# Fitting a minibinder to the strands of a bacterial acyltransferase

The binder covers a surface of short strands and connecting loops near the N-terminal end of a bacterial acyltransferase sequence, possibly one domain of the enzyme. This surface offers backbone groups for hydrogen bonding, along with both nonpolar and polar side chains.

Target sequence: MKTFSPSAQIKIGNGVGVNGVSITARTKTISIGDGTIIAANVCIMDSDFHSIFPPENRLTNPGLELDSDVIIGKNVWIGTRAVILKGVTIGDNSVIAAGSVVTRSIPENSIAGGVPATVKKSIFPKEVSKRKI

Starting binder, 75 residues: GYLRIPLWKRGGPALTITAVQDGDLMYIKVTVGDRVFYLILKENETKVLKVYASDDPDDRDDDNIIAIIRNREVQ

The two are predicted to dock like this:
């Protein structure tokens, strides 16, 4: 008999905007930092919900030990229909392009996209002088 | 099963949903800002708890579901 992990948690920070997001937690924590905007039809999950191996046990082996936290930082923008998989951290201020499948963590201050998502560029480009002229 | 959190809305206060399974019961704690709510559900009667985010207290559209708590039990 398996015992549960202590809890599954979904934490949504202050000022988070969502529109039809699916946040599915089973045994871990999915957290979303303050001010993050999540566009329509985004899916976020802490689990694959089934074990890959062996195939004959797929419906009977839930793969609980493979679940992993998802951490969405502050002021992140996640585009429509993106998928965020277990164990991913998306750093603060980053943008995830619409339709992306994020299988690995994305650093802060980045624009990422694709299937699988990869970092495309930094949001904070090389410093432009902030002159008062 | 459905859980509606009418005090929470898009851009609003922090929301925490915690689920703990104990035997055939699932305990749900919901914190919205400084308010706390508790539910107790039977595991074998509830595989999925859908949580609504709504700016409109009368909105029952499934497109406004923001969270799904899934029963972790193995069959």
């Amino acid at each position: 008999m398996k015992t549960f992990s202590p809890s599954a948690q979904i934490k949504i920070g202050n000022g988070v905007g969502v529109n039809g997001v699916s946040i599915t937690a089973r045994t871990k924590t999915i957290s979303i930092g303050d001010g993050t905007i999540i566009a329509a039809n985004v899916c976020i999950m802490d689990s694959d919900f089934h074990s890959i191996f062996p195939p004959e046990n797929r419906l009977t082996n839930p793969g609980l030990e493979l679940d992993s936290d998802v951490i969405i930082g502050k002021n992140v923008w996640i585009g429509t229909r993106a998928v965020i998989l277990k164990g991913v951290t998306i750093g603060d201020n980053s943008v995830i392009a619409a339709g992306s499948v994020v299988t690995r963590s994305i650093p802060e201050n980045s624009i990422a996209g694709g299937v699988p998502a990869t970092v495309k560029k930094s949001i904070f480009p090389k410093e432009v002088s902030k002159r008062k002229i | 099963g459905y859980l509606r959190i009418p005090l929470w809305k898009r851009g609003g206060p922090a929301l925490t949903i915690t689920a703990v399974q104990d035997g055939d019961l699932m305990y749900i704690k919901v914190t919205v800002g400084d308010r706390v709510f508790y539910l107790i559900l039977k595991e074998n009667e509830t595989k999925v708890l859908k949580v609504y985010a709504s700016d409109d207290p009368d909105d029952r559209d499934d497109d406004n579901i923001i969270a799904i708590i899934r029963n972790r039990e193995v069959q």

All structures and binding effects here are computed; none of these binders has been made or assayed. Each round mutates the baseline, the best design so far. Target residues are marked as such; all others belong to the binder.

## The loop, strand 2 and strand 6

Round 1. Loop residue R10 lies against target V18 and hydrogen-bonds to its backbone. What does R10L do?

Prediction: The effect on binding is negative, and R10 stays. The variant cannot be placed reliably, but leucine's lack of charge and side-chain hydrogen bonding may be responsible.

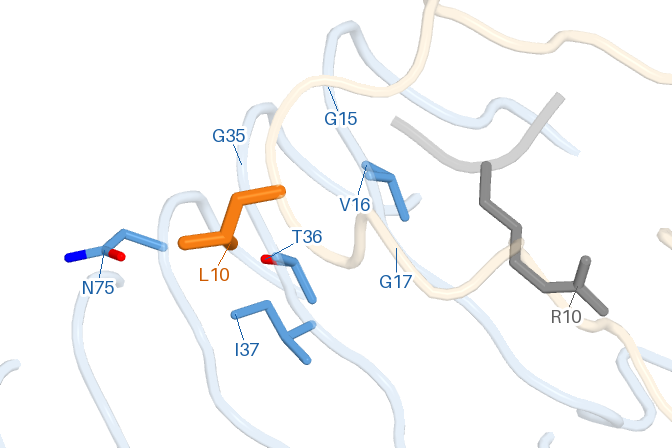
R10L on the baseline pose near target G15, V16 and G17, with the old side chain gray, the new one orange and target residues blue. Dashes in these pictures mark polar contacts in a single prediction; the description keeps to bonds found in a majority of the models.

Round 2. V74, on strand 6, has no lasting contact with the target. Does V74N matter?

Prediction: Computed binding is about the same, so V74 remains. The variant's pose is too uncertain to interpret.

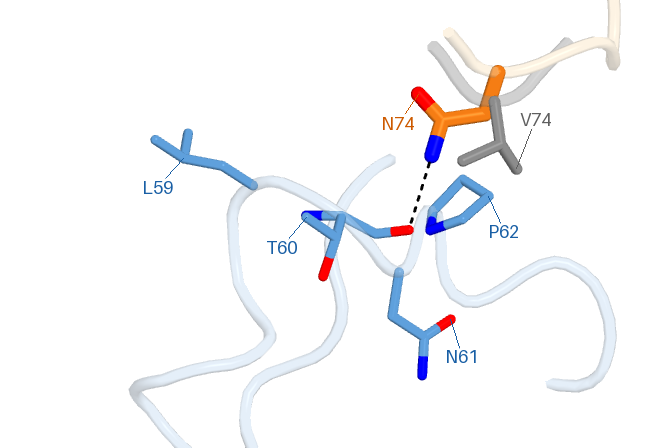
V74N with target L59, T60, N61 and P62.

Round 3. On strand 2, L15 meets target I12 through both packing and backbone hydrogen bonding. How does the aromatic substitution L15F fare?

Prediction: The effect is roughly neutral, and the baseline holds. Without a dependable pose, the ring's fit is unknown.

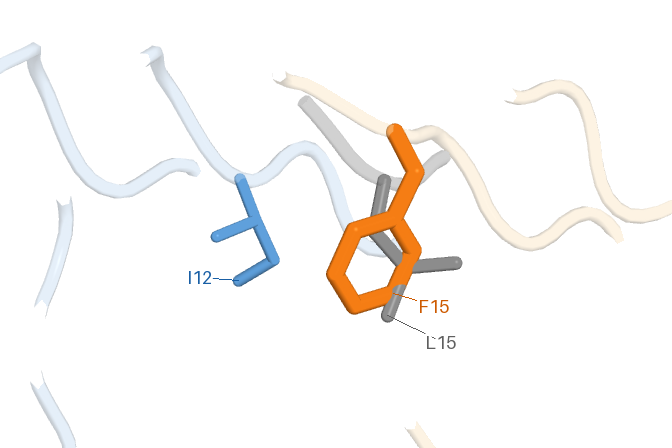
L15F beside target I12.

Round 4. R70, on strand 6, rests against target F49 and pairs its backbone with target A25. What follows from R70W?

Prediction: The mutation is computed to be favorable and enters the baseline. Yet W70 makes no consistent target contact. The binder shifts, bringing Y2 against target R26 and F49, and L3 against target I10. Meanwhile, I68 loses its backbone bond to target I23, and R10 and T18 lose their packing. The benefit may come from this rearrangement toward strand 1.

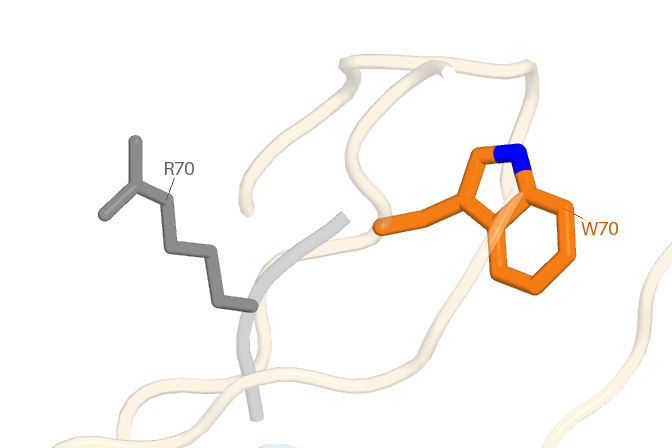
R70W, with the earlier binder laid onto the variant's pose and no target residue near enough to draw.

## Along strands 1 and 2 and the loop between them

Round 5. Q21, on strand 2, has no stable partner on the target. What happens when Q21E adds a negative charge?

Prediction: Q21E is expected to impair binding and is dropped. No reliable pose emerges, and the contacts offer no explanation.

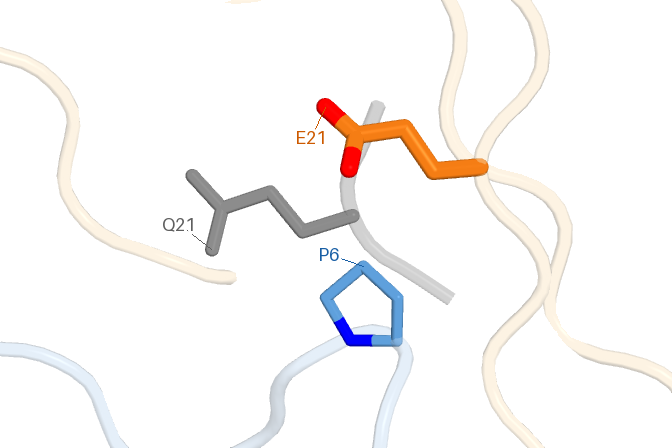
Q21E near target P6.

Round 6. On strand 1, L7 nestles against target I12 and V18 and pairs with the backbone of target G20 and V21. K9 also touches target I12 and pairs with target V18. What do L7H and K9I do together?

Prediction: Their computed effect is negative, so neither is kept. The pose is uncertain. Polar histidine may suit the nonpolar patch poorly, though K9I could also be responsible.

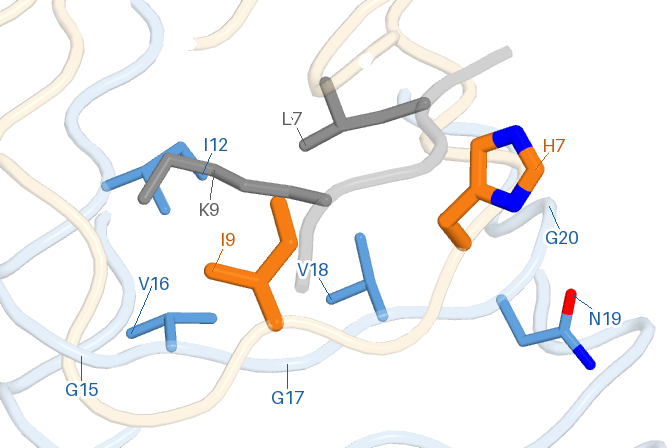
L7H and K9I on the baseline pose, with target I12 and G15 through G20.

Round 7. P6, on strand 1, only grazes target V21 and S22. What is the effect of P6H?

Prediction: P6H is predicted to improve binding and is carried forward. H6 leans on target S22, R4 gains a hydrogen bond to target T24, and I5 meets target I23, although K9 leaves target I12. Proline lacks a backbone NH and often distorts strands, so replacing it may help its neighbors settle.

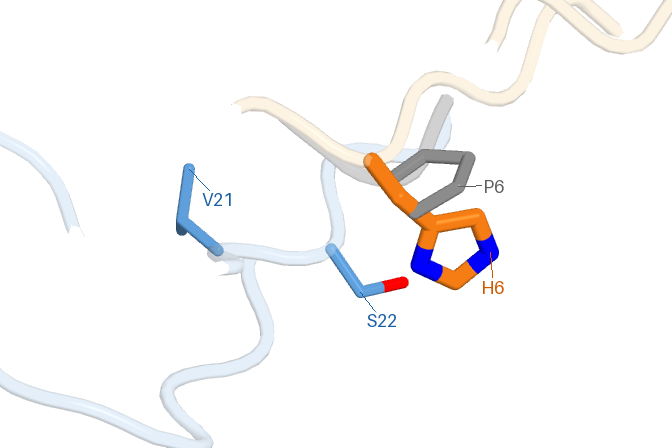
P6H beside target V21 and S22.

Round 8. L3, on strand 1, contacts target I10 and pairs with the backbone of target A25. How does L3K compare?

Prediction: Modelled binding is essentially unchanged, and L3 stays. K3 retains the backbone bond but not the packing. R4 and W8 lose contacts while K9 and T18 gain some, so the changes may cancel.

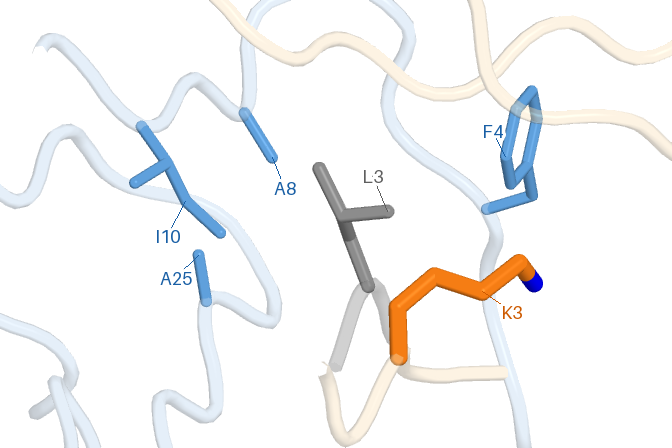
L3K with target F4, A8, I10 and A25.

Round 9. In the loop, R10 now just brushes target V16. Does R10K make a difference?

Prediction: The computed effect is neutral, leaving the baseline as it is. K10 touches target V16 just as lightly. Lysine preserves the charge that leucine removes, which may matter, although round 1 starts from a different pose.

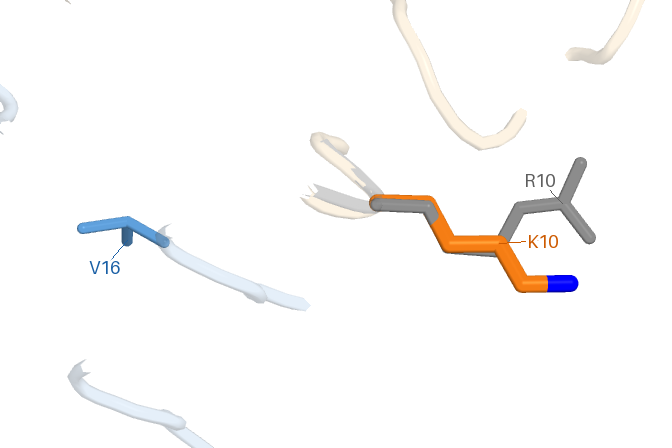
R10K beside target V16.

Round 10. I17, on strand 2, hydrogen-bonds backbone to backbone with target I10. What comes of I17R?

Prediction: I17R is computed to be strongly unfavorable and is discarded. There is no trustworthy pose to inspect, but a long, charged side chain beside nonpolar target I10 could disrupt the strand pairing.

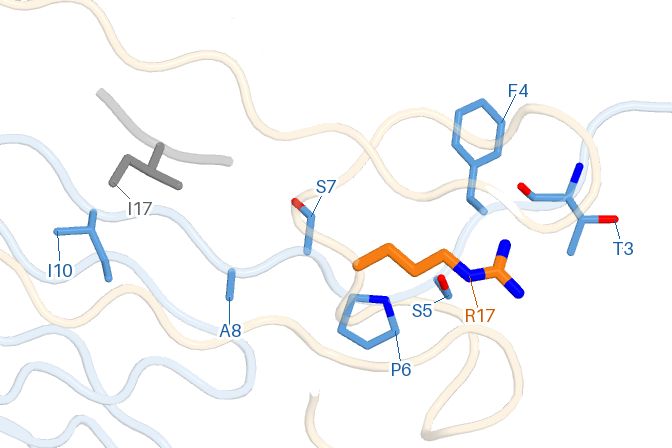
I17R on the baseline pose, with target T3 through A8 and I10.

Round 11. Loop residue G11 shares a backbone hydrogen bond with target V16. What does G11P bring?

Prediction: The predicted effect is positive, and G11P joins the baseline. P11 gives up that bond and sits against target G15 and G17, while K9 now bonds to the backbone of target V16. Proline may stiffen the loop, with the target's glycines leaving room for its ring.

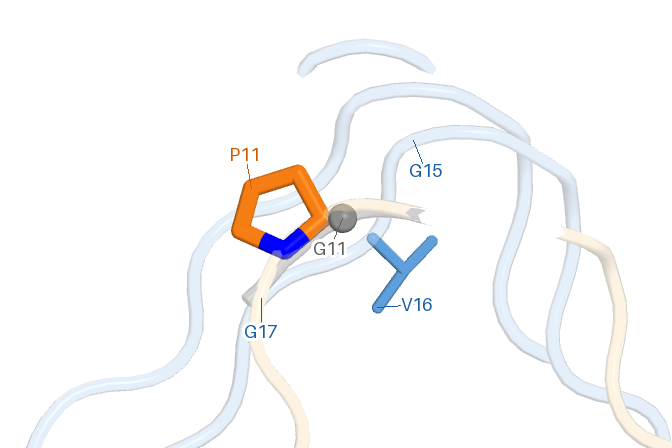
G11P with target G15, V16 and G17.

Round 12. On strand 1, L7 still contacts target I12 and V18 and pairs with target G20 and V21. What does the similarly sized but polar L7N do?

Prediction: It is predicted to impair binding severely, so L7 remains. N7 only skims target G20 and V21. Y2, R4 and I5 all lose packing, despite new contacts from W8 and Q21. Leucine's nonpolar side chain probably anchors the strand.

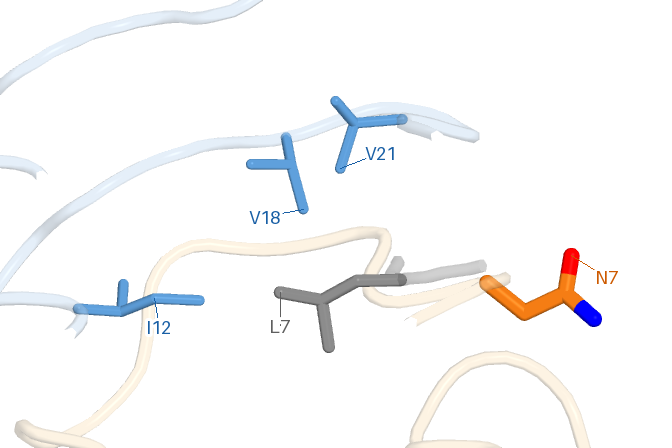
L7N among target I12, V18 and V21.

Round 13. Y2, on strand 1, lies across target T24, R26 and F49, while A19, on strand 2, pairs with target A8. How do Y2F and A19L fare together?

Prediction: The pair is computed to be unfavorable and is set aside. Both positions keep their contacts, leaving the result unexplained. Either the lost hydroxyl or the added bulk could be the cause.

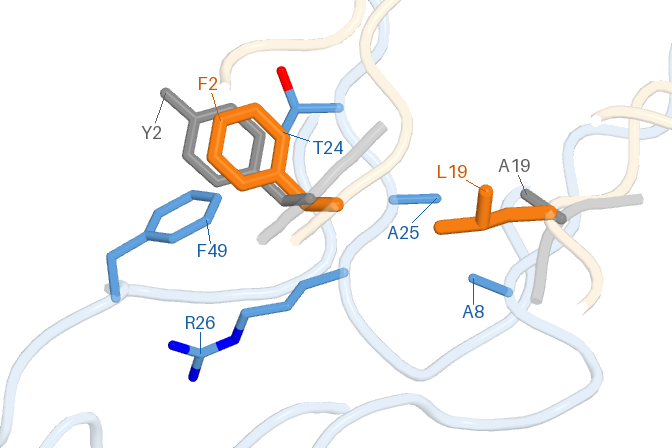
Y2F and A19L with target A8, T24, A25, R26 and F49.

## Strand 2 and positions outside the interface

Round 14. T18, on strand 2, makes only glancing contact with target A8 and Q9. What does T18I change?

Prediction: The effect on modelled binding is negative, and T18 is retained. I18 does pack against target Q9, but that polar neighbor may be better matched by threonine.

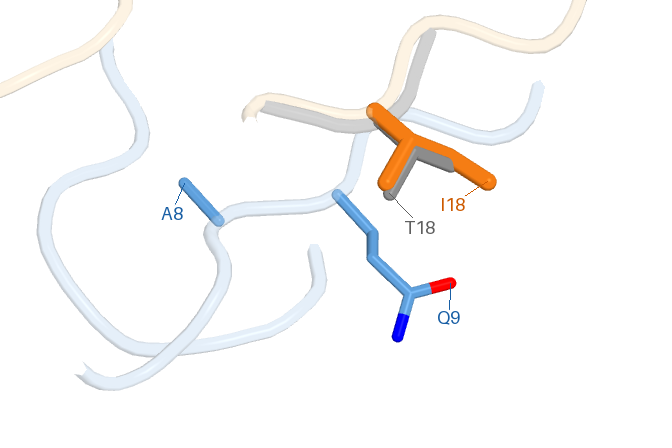
T18I beside target A8 and Q9.

Round 15. L15 still packs and pairs with target I12, while loop residue E43 has no persistent target contact. What results from L15M with E43K?

Prediction: Together they are predicted to improve binding, and both enter the baseline. M15 keeps leucine's contacts, K43 finds no steady partner, and L3, R4 and W8 lose some packing. These contacts do not explain the gain, which could reflect methionine's flexibility, the charge reversal or both.

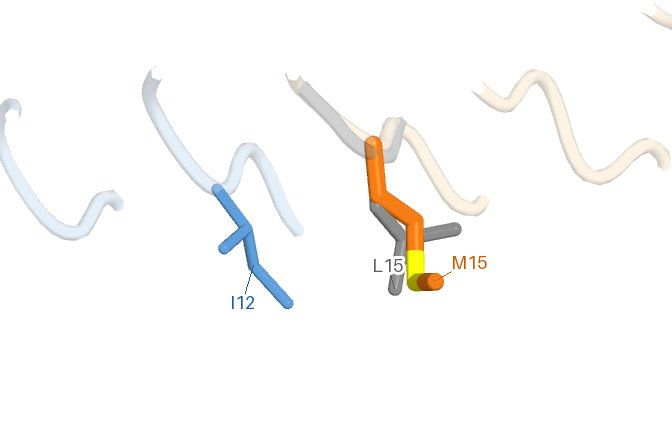
L15M beside target I12.

Round 16. M15 packs and pairs with target I12, and V51, on strand 5, makes no regular target contact. What happens with the reversion M15L plus V51I?

Prediction: The combination is computed to be unfavorable, so the baseline stands. L15 holds the same contacts; L3, W8 and Q21 gain others, while R4 loses its bond to target T24 and K9 its packing with target I12. Methionine may be preferable here, but V51I prevents a clean comparison.

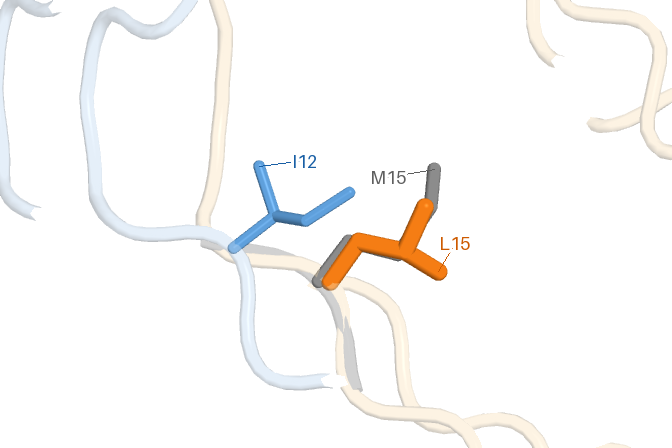
M15L beside target I12.

## The whole interface

The best design comes from round 15 and carries P6H, G11P, L15M, E43K and R70W. Its predicted binding is far better than the starting binder's, and its interface is modelled with confidence.

Final binder: GYLRIHLWKRPGPAMTITAVQDGDLMYIKVTVGDRVFYLILKKNETKVLKVYASDDPDDRDDDNIIAIIWNREVQ

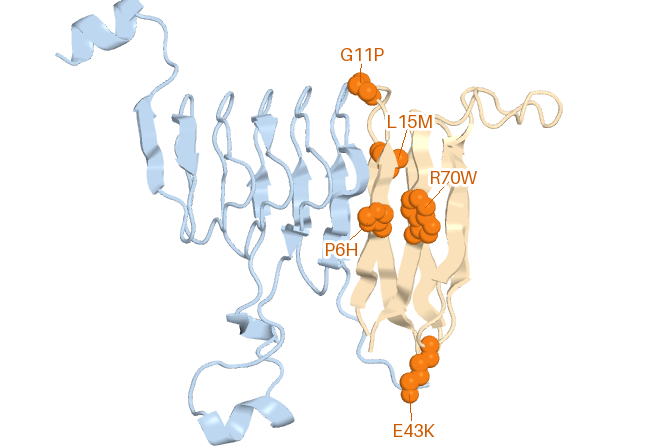
The final complex, with the target pale blue, the binder pale orange and side chains that differ from the start as orange spheres.

The predictions favor two binder strands that pair with the target's backbone. On strand 1, L3, I5, L7 and K9 bond along the stretch from target A25 to V18. On strand 2, M15, I17 and A19 pair with target I12, I10 and A8.

The clearest predicted preferences are for nonpolar side chains at positions 7 and 17. The favored design also has an aromatic residue at position 2 against target R26 and F49, and isoleucine at 5 against target I10 and I23. Proline's value depends on its setting: it is favored at loop position 11, whereas histidine is preferred at strand position 6. Tryptophan at 70 seems to help indirectly, and methionine at 15 is supported only alongside K43. Positions 3 and 10 tolerate lysine.

The predictions argue most strongly against asparagine at 7 and arginine at 17, suggesting that polar or charged groups are best kept away from those sites. They also disfavor leucine at 10 in the starting pose, isoleucine at 18, glutamate at 21, and Y2F combined with A19L.